# A nanobody against a Falkowbacteria response regulatory domain

The target was a response regulatory domain-containing protein from Candidatus Falkowbacteria.

Target sequence: MKEKKKANVLLVDSDKISLMYYGEILKNYFTNIYKTENGQSAKGIISQLEDKQACFDLAIIYNKLDDMPGQEICQLVRAKNQKAKIITVTTNPFSYKIANARAEGFDNYLLKPVTVQKFLEVIRD

Starting nanobody, numbered sequentially along the chain: EVQLVESGGGTVQPGGSLRLSCEVSGTISNIIAMGWDRQAPGKQRELVATIFSSGLKHYADSVKGRFAISRDKDKNTVYLEMNNLKPEDTAVYYCDVHWLVGPRGDPADSWGQGTQVTVSS

The predicted pose of the binder on its target:
């Protein structure tokens, strides 16, 4: 609400339009937003932050990345910050529910297409 | 099938203005974003402006403050108001739509044939 948070935010989604959208929502709330399109690049970014003795506080990760399951990136973020808020994004409303997200290590999930209201509700808890 | 029809291109002098229109028709659902790309001769296609289904907008740095994107929800029409046009804005402008298809909601793009914008003295 008042000033942008200094928290580190990771956005991982193979769809560039989705990354742009999430960035536009978040730019008024956070100063350190990292966007990438695949899991391998996400691992590199996580490692770079670790070299600077930092970690991600918020992550938005598409559950089925082109090169690996989003769960794999979730595990890496969680390993560096047990209190990170990690949200997955999915397009499958019939078979993906909160229990699936939590079983994979995510705190919550979003269904595409994502509304601004729903996005903000989920990242706030 | 989805059809996109651009209009409003033309030739103007530097500093001039144009308004592009794109009407999207056909069977389309779950639109995520609509927008405009452009391609100048000998250059790669680049994003110009995007309006998301939420109403949020995104602009390329080169056009911020000069271009404005908007959408008419009733007609599935997207507009690009181009002001203070410069010679470097000369390009073919393509309307695009980004949407989800099928029961799995896979992302898809569709775009039109383009409309020519020429800025010359």

All structures and binding outcomes here are a model's predictions, and none was measured.

## CDR3 at the target's Thr91 loop and CDR2 at its helices

The first mutant, R104L in CDR3, had much weaker predicted binding than the starting design, which served as the template. Arg104 had made a backbone hydrogen bond to the target's Thr91, and with leucine the nanobody could not be placed reliably. Leucine offers the same backbone groups, so the trouble may have been a greasy side chain beside a polar loop.

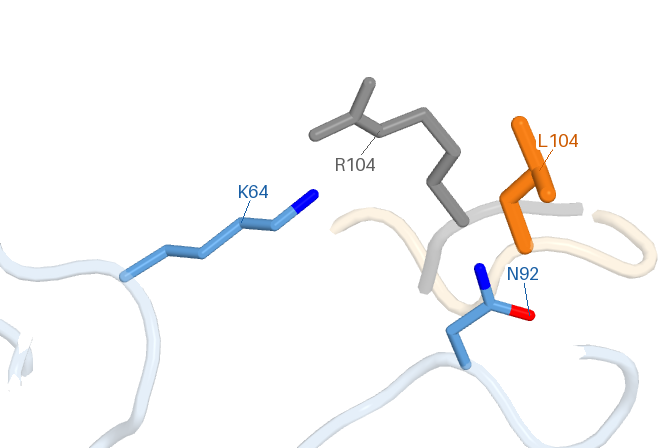
R104L on the template's pose near the target's Lys64 and Asn92, with the old side chain gray, the new one orange and target residues blue. Each close-up shows one of several predicted models, with close polar atoms joined by dashes; the text goes by what most predictions agree on, which may be fewer bonds.

H58I, in CDR2, weakened predicted binding. His58 had rested against the target's Met20 and Glu24 and hydrogen-bonded to the glutamate. The mutant's placement was uncertain, but an isoleucine side chain cannot supply that bond, which probably contributed.

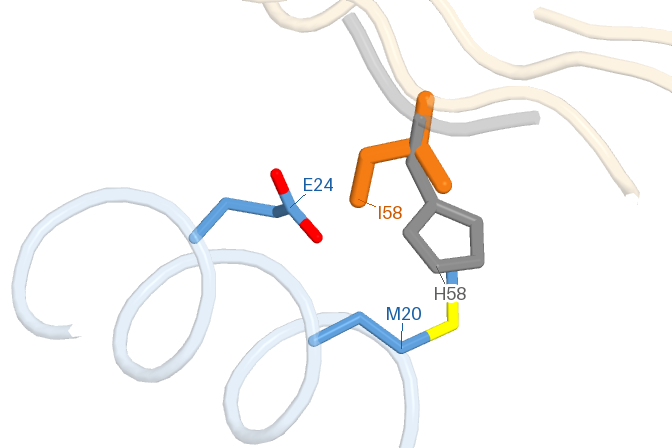
H58I beside the target's Met20 and Glu24.

With R104N the predicted effect was positive, and this mutant became the template. Asn104 kept the arginine's backbone hydrogen bond to the target's Thr91, so the contacts did not explain the gain. A short, neutral, polar side chain may simply have suited this loop better.

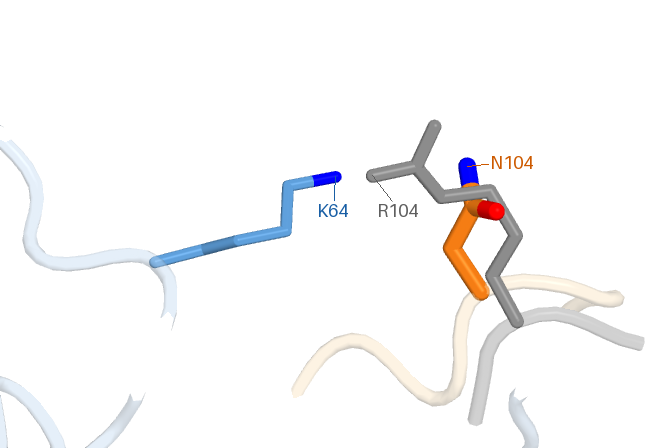
R104N near the target's Lys64.

Predicted binding was far weaker after F52I in CDR2. The ring of Phe52 had lain against the target's Ile17, Met20 and Tyr21, a hydrophobic patch on a helix, and the mutant had no dependable binding mode. Isoleucine is also hydrophobic, but presumably could not cover the patch as a flat ring did.

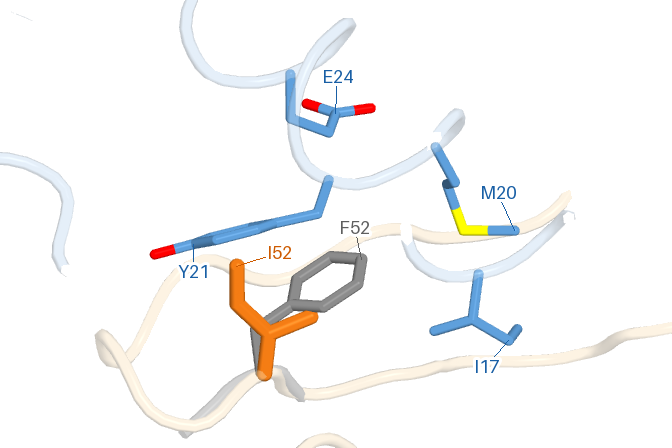
F52I on the template's pose, with the target's Ile17, Met20, Tyr21 and Glu24.

L56I, also in CDR2, left predicted binding about the same and was not kept. Leu56 had reached the target's Tyr21, Glu24, Ile25 and Val116, whereas isoleucine held only Glu24 and Val116. An equally large aliphatic side chain was apparently enough, despite the lost contacts.

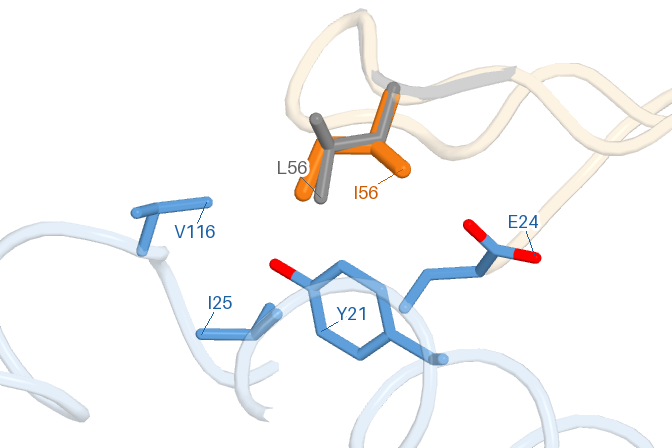
L56I among the target's Tyr21, Glu24, Ile25 and Val116.

## Around the target's Asp15, Lys112 and Val116

The next mutant combined I32Y, T50R, L100Q and P107Q, and its predicted binding was stronger. In CDR1, Ile32 had only grazed the target's Asp15 and Ile17, while Tyr32 hydrogen-bonded to Asp15 and leaned on Ile17. In CDR2, Thr50 had hardly reached Met20, but the longer Arg50 lay against both Ile17 and Met20. In CDR3, Gln100 took over the leucine's contact with Lys112, and Gln107 the proline's contact with Asp15. The nanobody's His98 meanwhile lost its hydrogen bond and packing with Asp15.

Fuller coverage of the hydrophobic patch, and polar side chains beside charged ones, could both have helped, but no single change could be credited. All four passed into the template.

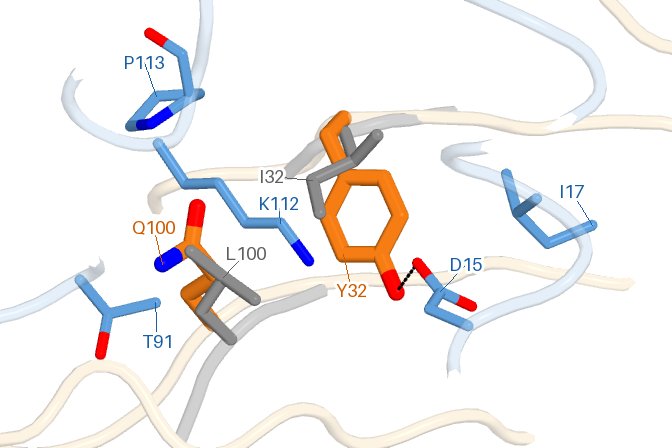
L100Q and I32Y with the target's Asp15, Ile17, Thr91, Lys112 and Pro113.

L56V had a strongly negative predicted effect. The leucine's contacts with the target's Tyr21, Glu24, Ile25 and Val116 gave way to an unresolved binding mode. Isoleucine had been tolerated, albeit in an earlier template, so valine was probably too short to fill this spot.

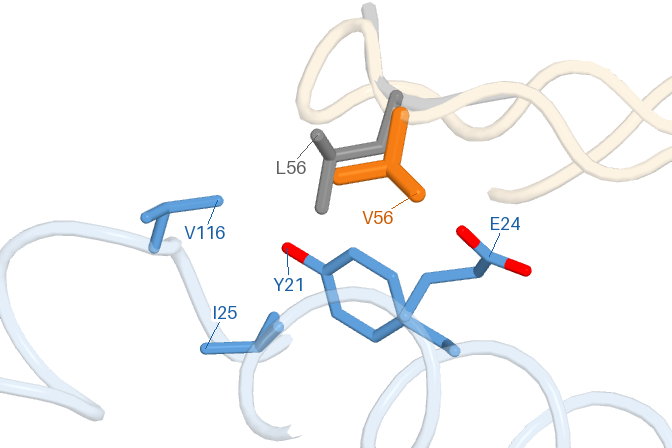
L56V on the template's pose, with the target's Tyr21, Glu24, Ile25 and Val116.

V101S, in CDR3, strengthened predicted binding and was carried forward. Neither valine nor serine touched the target consistently, so the contacts offered no explanation. An indirect effect on the loop's shape or solvation was possible.

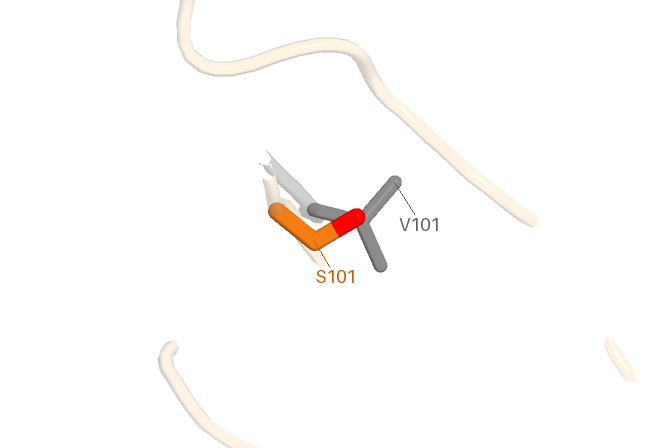
V101S, with no target residue close enough to be drawn.

## The target's hydrophobic patch and its flanking loops

Together, F52Y, L56M, Q100P and G105Y made predicted binding much weaker. In the template, Phe52 and Leu56 had covered the target's helical surface from Ile17 to Val116, Gln100 had met Lys112, and Gly105 had brushed Thr91. The mutant could not be positioned with any certainty. A hydroxyl added at the hydrophobic patch or a stiffer, bulkier CDR3 might have been responsible, but the changes could not be separated.

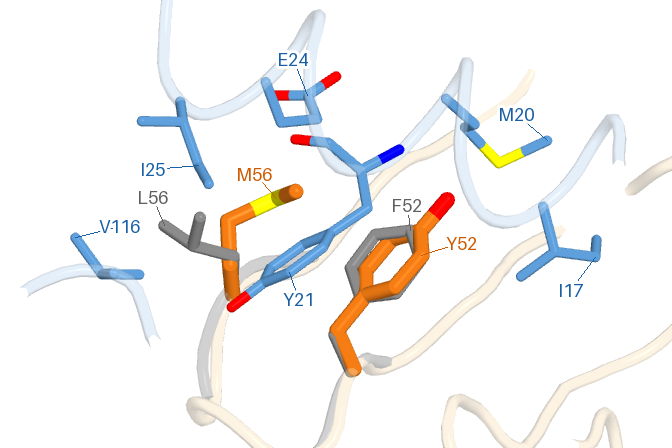
F52Y and L56M on the template's pose, with the target's Ile17, Met20, Tyr21, Glu24, Ile25 and Val116.

For F52T, the predicted effect was large and negative. The nanobody adopted a different pose, in which Thr52 made no lasting contact with the target. A small, partly polar side chain was evidently a poor substitute for the ring that had spanned Ile17, Met20 and Tyr21.

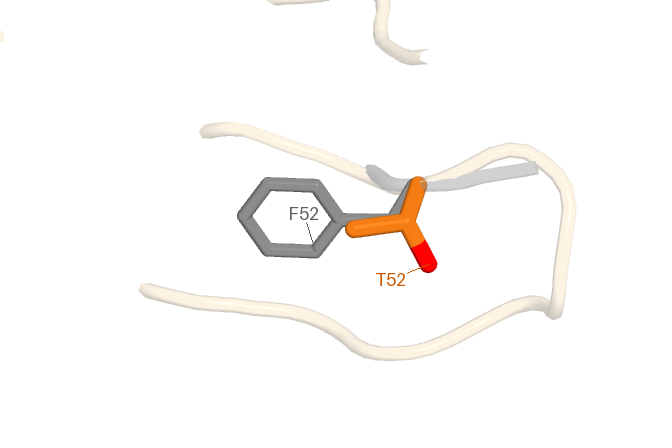
F52T with the template laid onto the mutant's pose, and no target residue close enough to be drawn.

F52H also gave far weaker predicted binding. Again the pose changed, and His52 held none of the phenylalanine's contacts. Histidine is flat and aromatic, but smaller and more polar. Taken with isoleucine and threonine, this suggested that the patch needed size, flatness and hydrophobicity together.

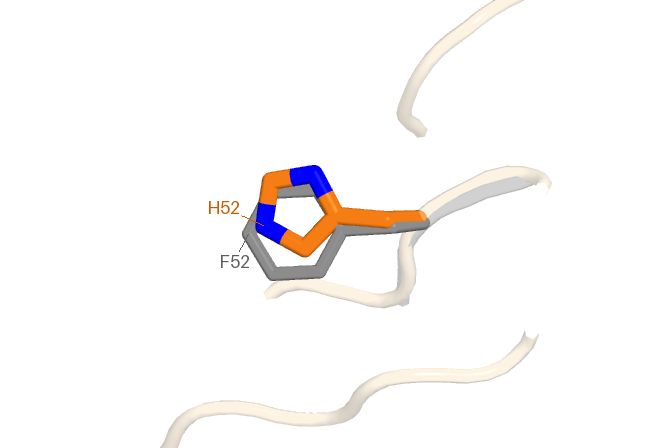
F52H with the template laid onto the mutant's pose, and no target residue within drawing range.

A mutant carrying K57R, H98W, Q100S and P103L was predicted to bind much more weakly. Lys57 and Pro103 had only skimmed the target's Glu24 and Asn92, respectively, while His98 had sat against Ile17 and Gln100 against Lys112. No reliable complex emerged. Tryptophan might have crowded Ile17, or serine fallen short of Lys112, but neither was tested alone.

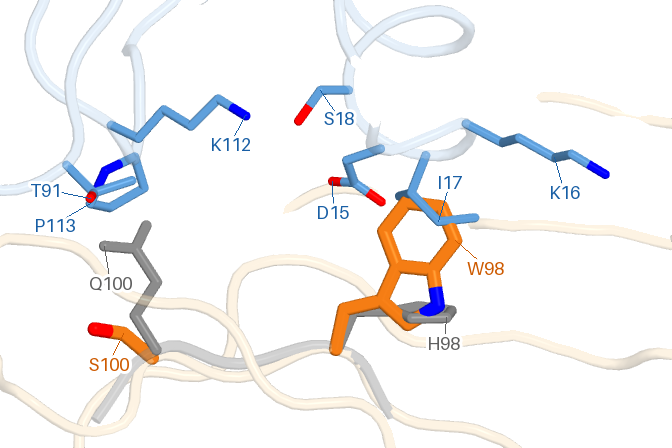
H98W and Q100S on the template's pose, with target residues including Asp15, Ile17, Thr91 and Lys112.

N104I sharply weakened predicted binding. In this template, Asn104 made a hydrogen bond to the target's Asn92 as well as its backbone bond to Thr91. With isoleucine the pose shifted, both bonds disappeared, and only a glancing contact with Asn92 remained. Like the leucine mutant, this pointed to a position that preferred a polar side chain.

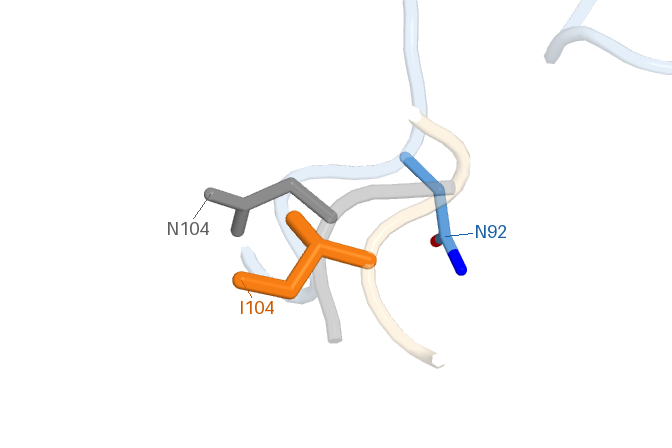
N104I with the template laid onto the mutant's pose, beside the target's Asn92.

## CDR1 and its neighbors at the target's Ile17

The predicted effect of Y32L was strongly negative. Tyr32 had hydrogen-bonded to the target's Asp15 and rested on Ile17, whereas Leu32 engaged neither steadily. The nanobody's His98 regained its bond to Asp15, but Gln100 lost touch with Lys112. Tyrosine therefore seemed important in this template, probably because it offered a ring to the hydrophobic residue and a hydroxyl to the acidic one.

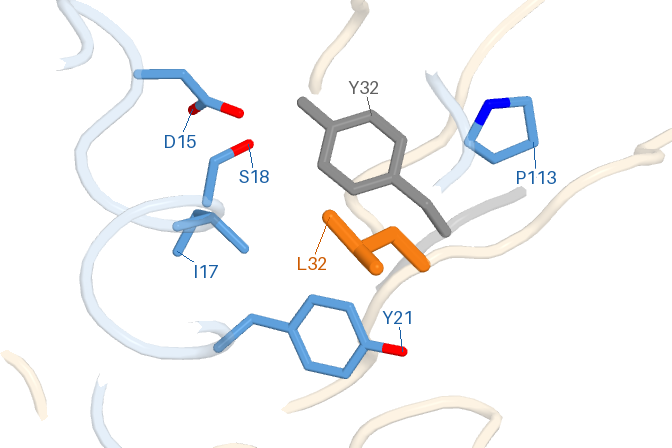
Y32L with the target's Asp15, Ile17, Ser18, Tyr21 and Pro113.

Predicted binding was weaker with A33G. The alanine's faint contact with the target's Ile17 vanished, and the nanobody's Leu56 lost its contact with Val116. Glycine may have loosened CDR1 and its packing with CDR2, which would account for an effect away from the change itself.

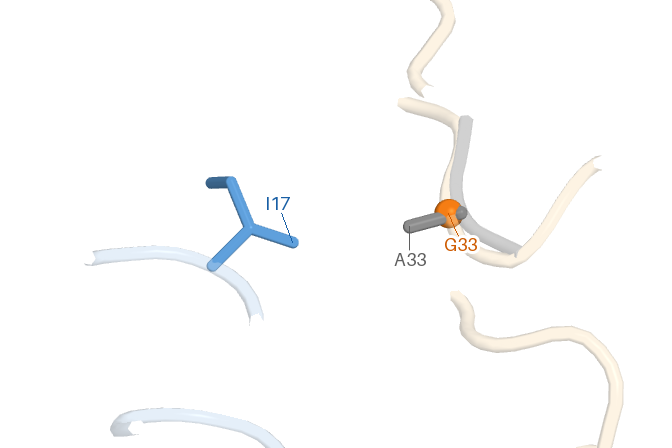
A33G next to the target's Ile17.

Combining Y32T, F52I, H58I and H98Y left predicted binding far weaker, and the template stood. Tyr32, Phe52 and His98 had all touched the target's Ile17, while Tyr32 and His58 had hydrogen-bonded to Asp15 and Glu24, respectively. The mutant settled into no trustworthy pose. F52I and H58I had each been unfavorable alone, so the loss said little about the other two changes.

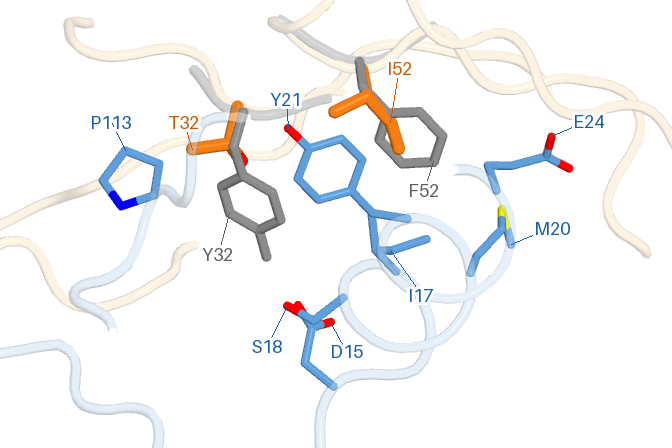
F52I and Y32T on the template's pose, with target residues including Asp15, Ile17, Met20, Tyr21 and Glu24.

## The interface as a whole

The best design carried I32Y, T50R, L100Q, V101S, R104N and P107Q. Its predicted binding was much stronger than that of the start, although the modelled interface was only moderately certain.

Final sequence: EVQLVESGGGTVQPGGSLRLSCEVSGTISNIYAMGWDRQAPGKQRELVARIFSSGLKHYADSVKGRFAISRDKDKNTVYLEMNNLKPEDTAVYYCDVHWQSGPNGDQADSWGQGTQVTVSS

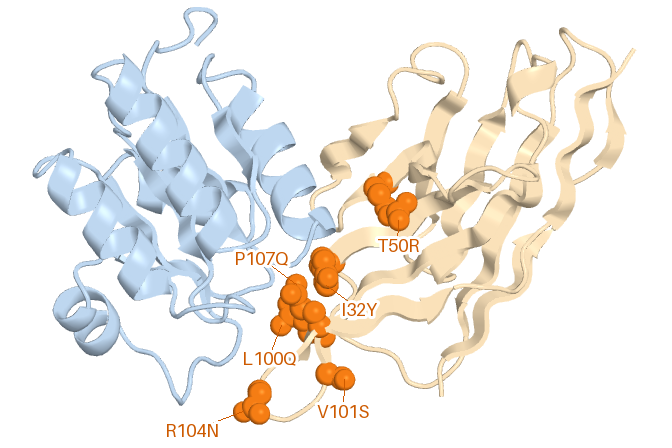
The final complex, with the target pale blue, the nanobody pale orange and the side chains that differ from the start as orange spheres.

The predictions favored a hydrophobic core over the target's Ile17, Met20 and Tyr21. The nanobody's Phe52 was its center, surrounded by Arg50, Ser54, His98 and the framework's Leu47. Toward the target's Ile25 and Val116, position 56 called for an aliphatic side chain the size of leucine or isoleucine.

Around that core, the predictions favored hydrogen-bonding partners: Tyr32 for the target's Asp15, His58 for Glu24, and Asn104 for Thr91 and Asn92. Gln100 lay against the target's Lys112, and in the final model Gln107 hydrogen-bonded to both Asp15 and Lys112, though neither glutamine was tested alone. Serine was preferred to valine at 101, without any steady contact.

The predictions argued against smaller or more polar replacements for Phe52, valine at 56 and glycine at 33. They also disfavored aliphatic side chains in place of the hydrogen-bonding residues at 32, 58 and 104.